Scientist: The target is an AMP-binding protein from Streptomyces sp. NRRL S-1022, possibly just one domain of it.

Target sequence: VPREVTRSPEEFLDLLVEQRVTVLSQTPSAFRSLVSAAASGDERIDRLALRSVVFAGEKLEFGELRPWVQRLGLDRPALVNMYGIT

Starting minibinder: SSNNLLLLPGNPVVVGGNPTFAATDPDDITEEELSLVIQILALMQEIMKSGRSPKYKKKLRDLVEKNEDLLKTSKNLKKFAKSVKLFRKLIAQ

Modelled complex:
């Protein structure tokens, strides 16, 4: 039976690595913790298998993604804004 | 490597007070298949953020019906399709 599961940002980063998640859908608000980890040099970011990150549920302000893009670029993961087209 | 998507789908993960959805696509996923996964995950996100708005529930239903053959027959989407079905049952209540 489905149930909601709460994860801290650190637990979630571990899950992304352990489960080899390739497609992630998050609000920009939730994604900030991964941006912060990337900006701070967290080594787990280098072990991610992400190919696509999907943003929905909130308006995406592209400036918030700058630290992520500076470390990881735009090719992998691809950053897909789905707000307003769902 | 697995030919099936791994998903946290019937069990939404809450991170920082926000619902989150995830999948693991195989290396040979097609562009059409990946696009569908992306759209469905985005709609799942919108459904949960909107408190299960009928508008977004209808959009998910319409998208699933439009792509019924792909969801039923694709080896790459087998686990994902089961997870989508479970999620739809969750939000029908």
């Amino acid at each position: 039976v489905p149930r909601e599961v709460t994860r801290s940002p650190e637990e979630f980063l571990d899950l992304l690595v352990e489960q080899r998640v390739t497609v992630l859908s998050q609000t920009p608000s939730a994604f900030r913790s991964l941006v912060s980890a990337a900006a701070s040099g967290d080594e787990r970011i280098d072990r991610l298998a992400l190919r696509s990150v999907v943003f929905a549920g909130e308006k995406l302000e592209f400036g918030e993604l700058r630290p992520w893009v500076q470390r990881l670029g735009l090719d992998r993961p691809a950053l897909v804004n789905m707000y307003g087209i769902t | 490597s697995s030919n099936n998507l791994l998903l946290l789908p019937g069990n939404p993960v809450v991170v920082g007070g926000n619902p989150t959805f995830a999948a693991t696509d195989p290396d040979d996923i097609t562009e059409e298949e990946l696009s569908l996964v992306i759209q469905i995950l985005a709609l799942m996100q919108e459904i949960m953020k909107s408190g299960r708005s009928p508008k977004y529930k209808k959009k998910l239903r319409d998208l699933v019906e439009k792509n019924e053959d792909l969801l039923k027959t694709s080896k790459n989407l087998k686990k994902f399709a089961k997870s989508v079905k479970l999620f739809r049952k969750l939000i029908a209540q």

Colleague: All structures and binding effects here are computed, not measured.

Scientist: I'm thinking about A42D for the binder. Is it worth it?

Colleague: Probably not; binding is predicted to fall sharply. A42, in the binder's second helix, rests against the target's M82, and the mutant has no reliable bound pose. A larger, charged side chain likely fits poorly against that nonpolar neighbour.

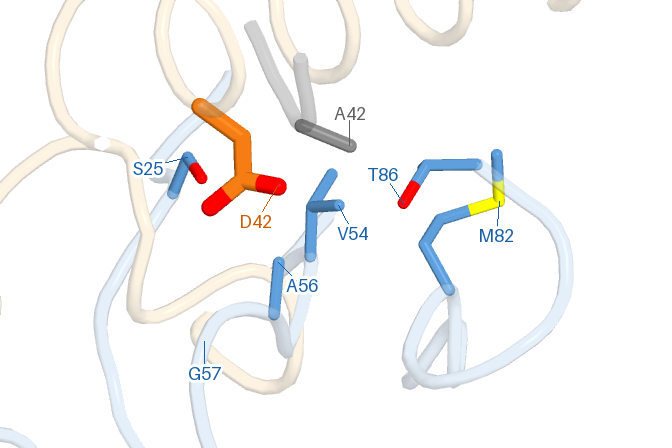
A42D laid onto the earlier pose near target V54, A56 and M82, with the old side chain gray, the new one orange and target residues blue. In every panel, a dashed line is a polar contact in that particular model; only those that persist from model to model count as bonds in the text.

Scientist: Does I38K weaken or strengthen the association with the target?

Colleague: Neither, by prediction. In the same helix, I38 packs against target V54 and M82. Lysine keeps V54, gives up M82 and hydrogen-bonds to target S52, while binder Q45 loses its bond to target S25. The changes may cancel out. The starting design remains our template.

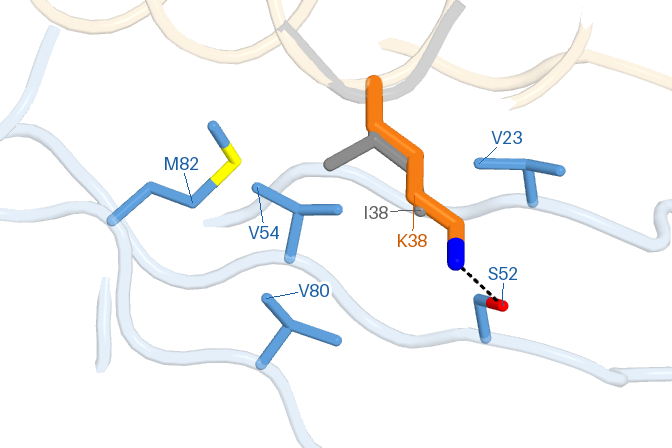
I38K with target S52, V54 and M82.

Scientist: How does Q45N look for binding?

Colleague: Very poor; predicted binding deteriorates greatly. Q45, further along that helix, hydrogen-bonds to target S25 and lies against Q26, T27 and A56. With asparagine, no dependable pose emerges. Its amide may be badly placed on the shorter side chain.

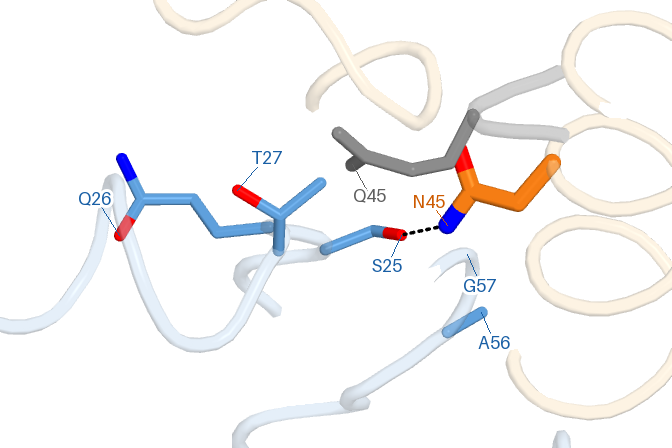
Q45N with target S25, Q26, T27 and A56.

Scientist: Evaluate L41Y with L43A: better binder, worse binder, or equivalent?

Colleague: A much worse binder is predicted. These second-helix leucines touch target V23 and T86 respectively, and the mutant finds no convincing pose. Tyrosine could crowd one site and alanine underfill the other, but their effects can't be separated.

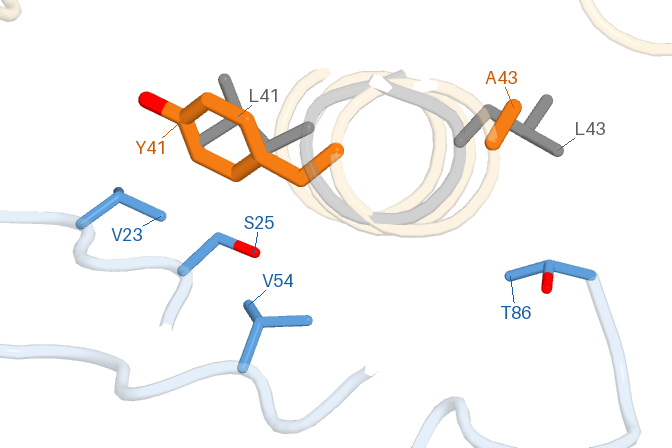
L41Y and L43A laid onto the earlier pose, with target V23, S25 and T86.

Scientist: Is A23V worth making?

Colleague: Probably, yes. A gain in binding is predicted. This residue in the binder's second strand forms backbone hydrogen bonds with target T22 and V23, and valine keeps them. The contacts don't explain the gain, though valine's preference for strands may steady the pairing. This mutant becomes the template.

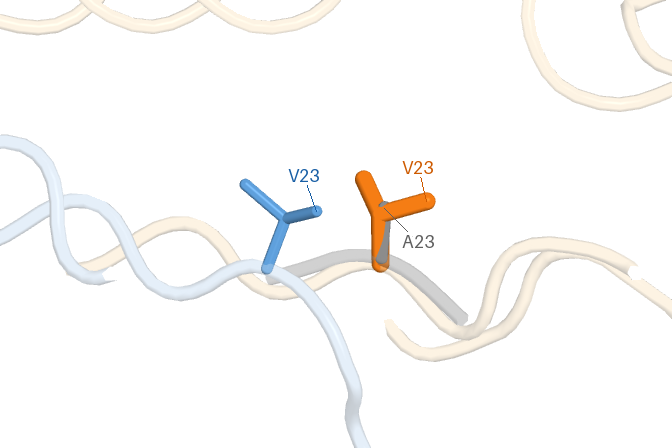
Binder A23V beside target V23.

Scientist: Do I29T and Y56F together weaken or strengthen the association?

Colleague: They weaken it greatly in the model. Binder loop position 29 only grazes target R51 either way, and position 56, in the third helix, loses its faint touch on target T86. Binder V37 gains packing on target V23, and binder E46 a bond to the target's G84 backbone. However, binder K59 lets go of T86, which may be the cost. Neither mutation can be singled out.

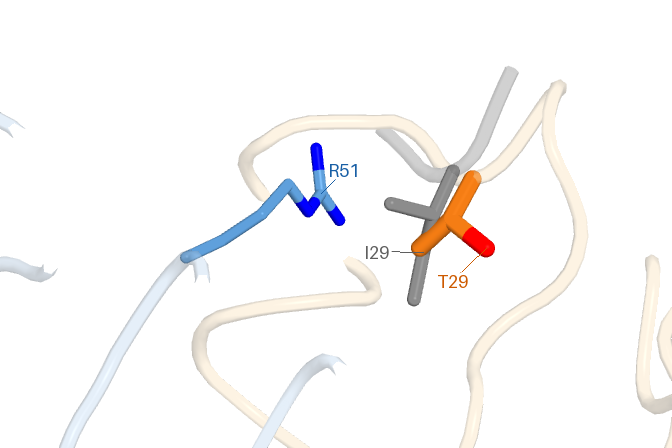
I29T near target R51.

Scientist: How does F21W with K49F look?

Colleague: Poor, with a large predicted drop. Binder strand position 21 keeps its backbone pairing with target S25. In the second helix, phenylalanine lies against target T27 and G57 but cannot replace K49's salt bridge to target E58. Binder Q45 also leaves T27. The lost charge pair is a plausible cause, though the bulkier tryptophan may contribute.

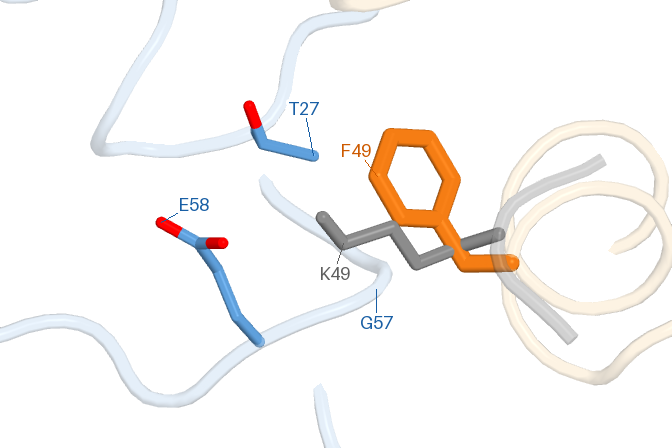
K49F with target T27, G57 and E58.

Scientist: Evaluate L34E: better, worse, or equivalent?

Colleague: Far worse, by prediction. L34, early in the binder's second helix, brushes target V23 and S52. Glutamate gains a salt bridge to target R51, yet binder L43 and K59 both lose target T86. The new attraction may pull the helices out of position.

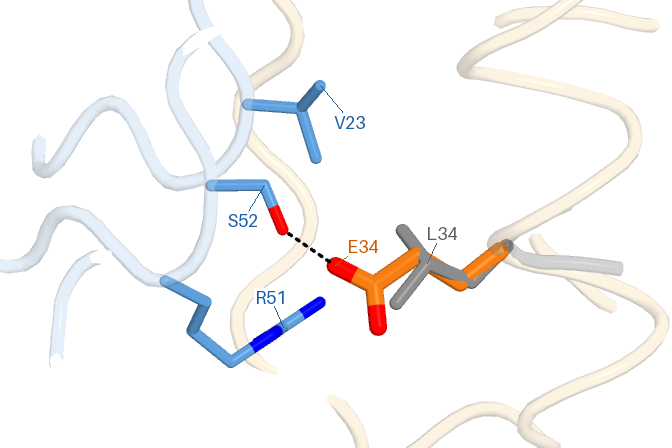
L34E with target V23, R51 and S52.

Scientist: I'm considering Q45T. Worth it?

Colleague: Probably, yes; binding is predicted to improve. In this template, Q45 lies against target Q26, T27 and A56 without bonding to S25. Threonine keeps A56 and hydrogen-bonds to S25. Binder L41's backbone also bonds to S25, and binder P12 gains packing on target E4. Since asparagine fares badly, shortening alone isn't the explanation; a compact hydroxyl-bearing side chain seems to fit. Q45T joins the template.

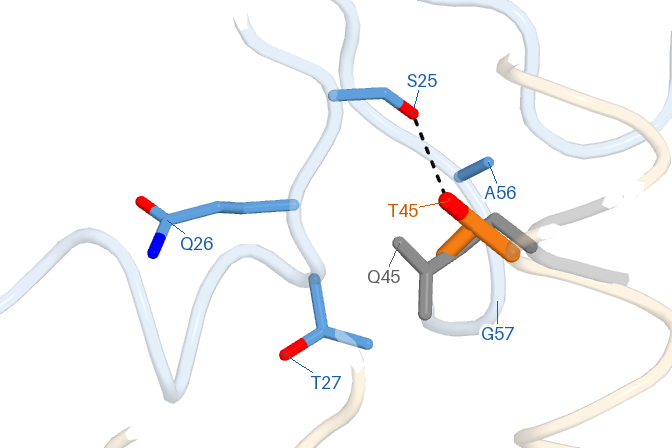
Q45T with target S25, Q26, T27 and A56.

Scientist: Does T24K weaken or strengthen the association?

Colleague: It is predicted to weaken it severely. T24, just past the binder's second strand, hydrogen-bonds to the backbone of target Q19 and R20 and packs against R20. Lysine merely skims R20, the pose shifts, and binder P12 and V13 lose contacts with target E4, V5 and R7. Threonine's short hydroxyl probably anchors this loop in a way a long, flexible lysine cannot.

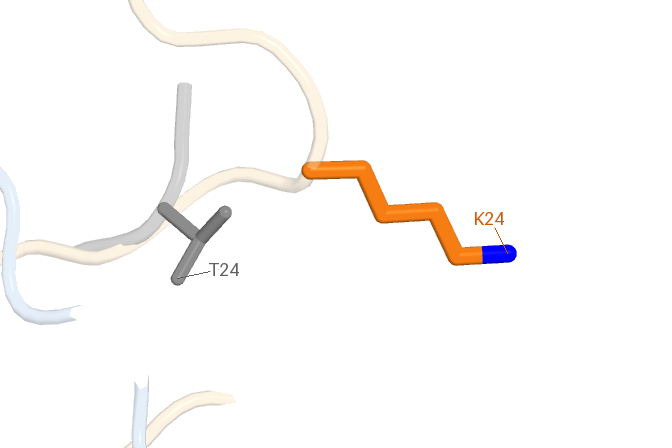
T24K with the old binder laid onto the new pose and no target residue close enough to draw.

Scientist: How does E46S look?

Colleague: Unremarkable, with predicted binding about unchanged. E46, in the binder's second helix, packs against target A56 and bonds to the G57 backbone. Serine hardly reaches either, while binder T45 picks up target Q26. The glutamate appears dispensable, but the template keeps it.

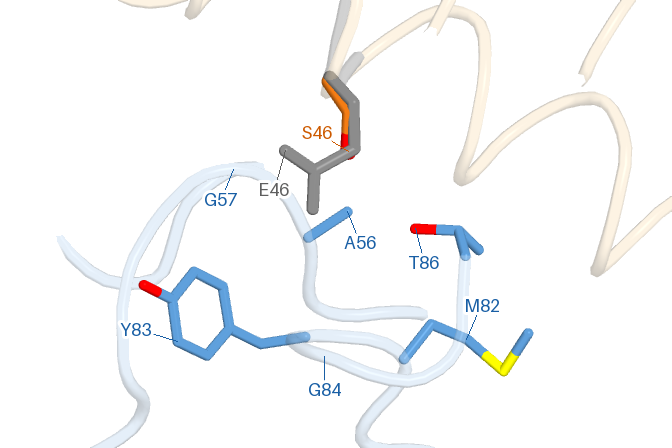
E46S with target A56, G57 and T86.

Scientist: Evaluate L7M with V14L.

Colleague: Roughly equivalent in the model. L7, in the binder's first helix, rests on target L15, Q19 and V21, whereas methionine makes no lasting contact. In the first strand, leucine preserves V14's packing on target E4 and backbone bonds to V5 and R7. Binder V13 loses target F12. The lost packing seems to matter little here, and neither mutation is kept.

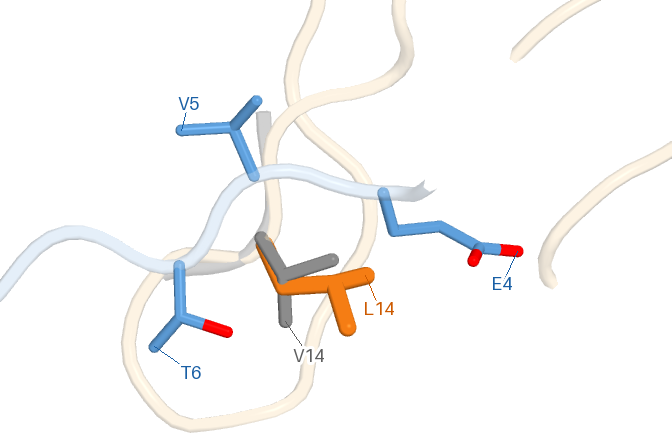
V14L with target E4, V5 and T6.

Scientist: Is P26V with L43I worth trying?

Colleague: Probably not; binding is predicted to fall. Binder loop position 26 stays only loosely in touch with the target, and position 43 still meets target T86. But binder T24 loses its bonds to target Q19 and R20, and binder V13 leaves target F12. Removing the rigid proline may loosen T24's loop, although the isoleucine could share the blame.

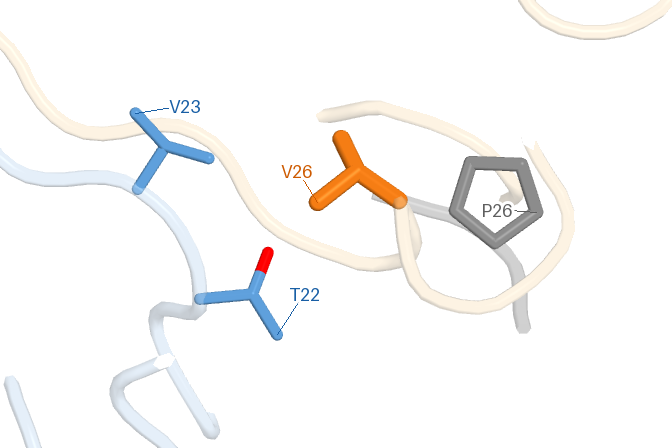
P26V near target T22 and V23.

Scientist: Do P12Y and V14M weaken or strengthen the association?

Colleague: Neither, as modelled. Just before the binder's first strand, tyrosine trades P12's packing on target E4 and backbone bond to V5 for packing on target P2. Methionine loses V14's packing and backbone pairing and just brushes target R7. The contacts don't explain why this costs so little. The template stands.

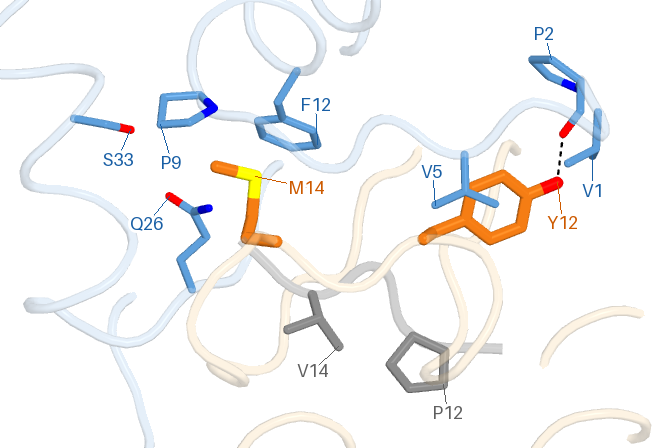
P12Y and V14M with target residues including P2, V5 and F12.

Scientist: How does G10K look?

Colleague: Unremarkable; no real change in binding is expected. Neither residue at this binder loop position holds a contact with the target. Binder P12 and V13 lose the same contacts as with T24K, which suggests that mutant's trouble lies mainly at position 24 itself. We keep the glycine.

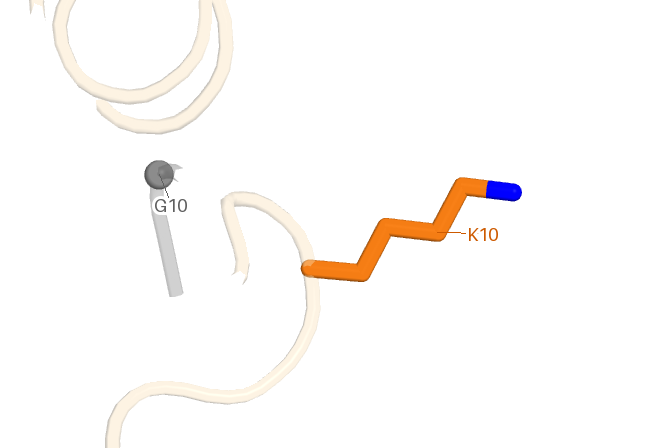
G10K with the old binder laid onto the new pose and no target residue near enough to draw.

Scientist: Evaluate A42G: better, worse, or equivalent?

Colleague: Equivalent, by prediction. Glycine reduces the packing on target M82 to a light touch. Binder I38 moves from M82 to target S52, and binder L41 and L43 lose packing on target S25 and T86. Taken with A42D, this suggests that staying small and uncharged matters more than the methyl group. Alanine stays.

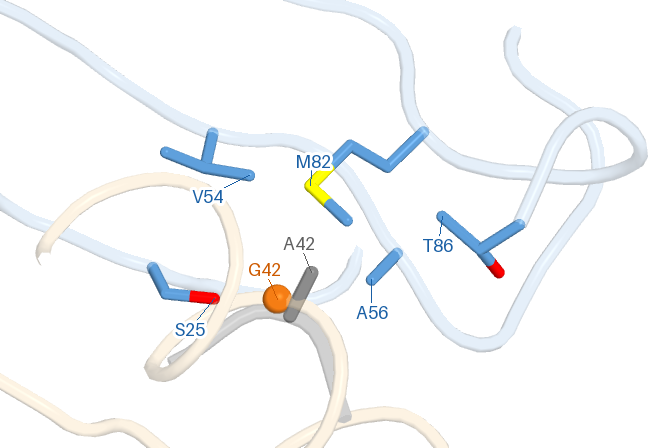
A42G with target S25, V54, A56 and M82.

Scientist: What about F21Y? Worth it?

Colleague: Probably not; weaker binding is predicted. The binder's backbone pairing with target S25 survives, and only binder P12's packing on target E4 is lost, which hardly explains the drop. The added hydroxyl may be hard to accommodate.

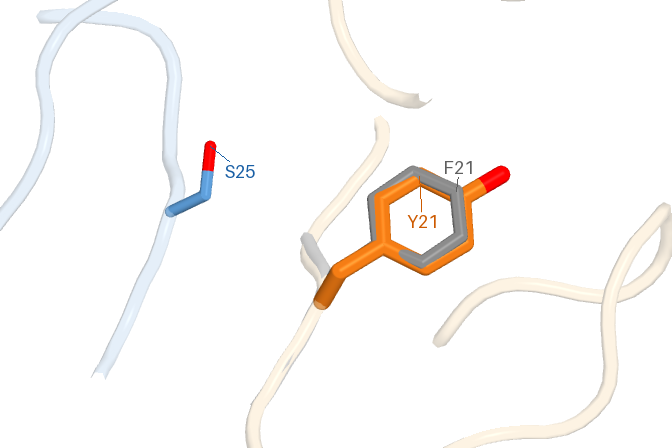
F21Y beside target S25.

Scientist: Do V14F and D25V weaken or strengthen the association?

Colleague: They strengthen it, according to the prediction. Phenylalanine retains the first strand's packing on target E4 and backbone bonds to V5 and R7. In the loop after the second strand, valine keeps the backbone bond to target T22 but swaps D25's salt bridge with target R51 for packing on target V23. Binder I38 gains target V80, while binder P12 leaves E4. Extra nonpolar packing may outweigh the lost charge pair, though neither mutation can take the credit alone. Both enter the template.

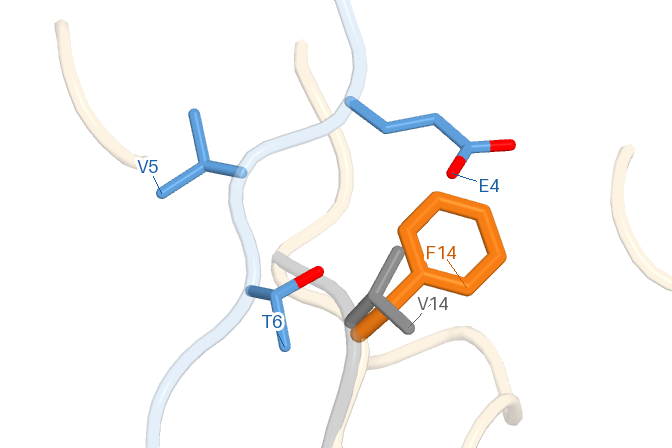
V14F with target E4, V5 and T6.

Scientist: Which design is best overall?

Colleague: The one carrying V14F, A23V, D25V and Q45T. It is predicted to bind far better than the starting design, with a confidently modelled interface.

Final sequence: SSNNLLLLPGNPVFVGGNPTFAVTVPDDITEEELSLVIQILALMTEIMKSGRSPKYKKKLRDLVEKNEDLLKTSKNLKKFAKSVKLFRKLIAQ

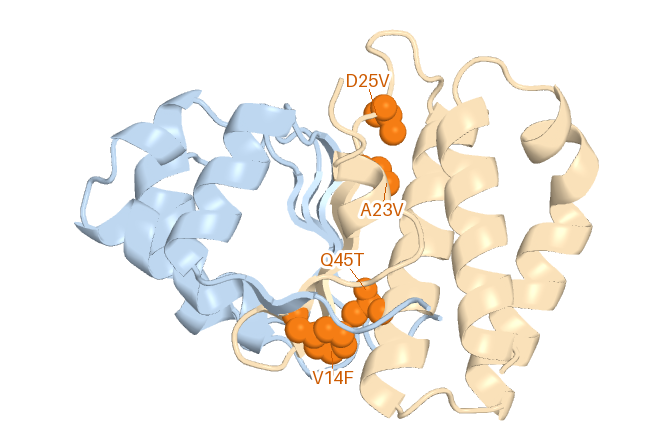
The final complex, with the target pale blue, the binder pale orange and side chains that differ from the start as orange spheres.

Scientist: So what does this target want from a binder?

Colleague: The predictions favor a binder strand whose backbone pairs with target T22, V23 and S25, with phenylalanine at binder position 21 and valine at 23. Threonine at 24 then secures the backbone of target Q19 and R20. Phenylalanine at 14 and valine at 25 are favored as a pair.

Along the second helix, they favor a small, uncharged residue at 42 against target M82 and threonine at 45 for target S25. The best design also keeps leucines at 41 and 43, K49 for target E58 and K59 for target T86, though none of these is changed in isolation. Binder positions 10, 12, 14, 38 and 46 look more forgiving.

They argue against aspartate at 42, asparagine at 45, lysine at 24, tyrosine at 21 and glutamate at 34. A salt bridge to target R51 seems not to be worth pursuing at the expense of packing.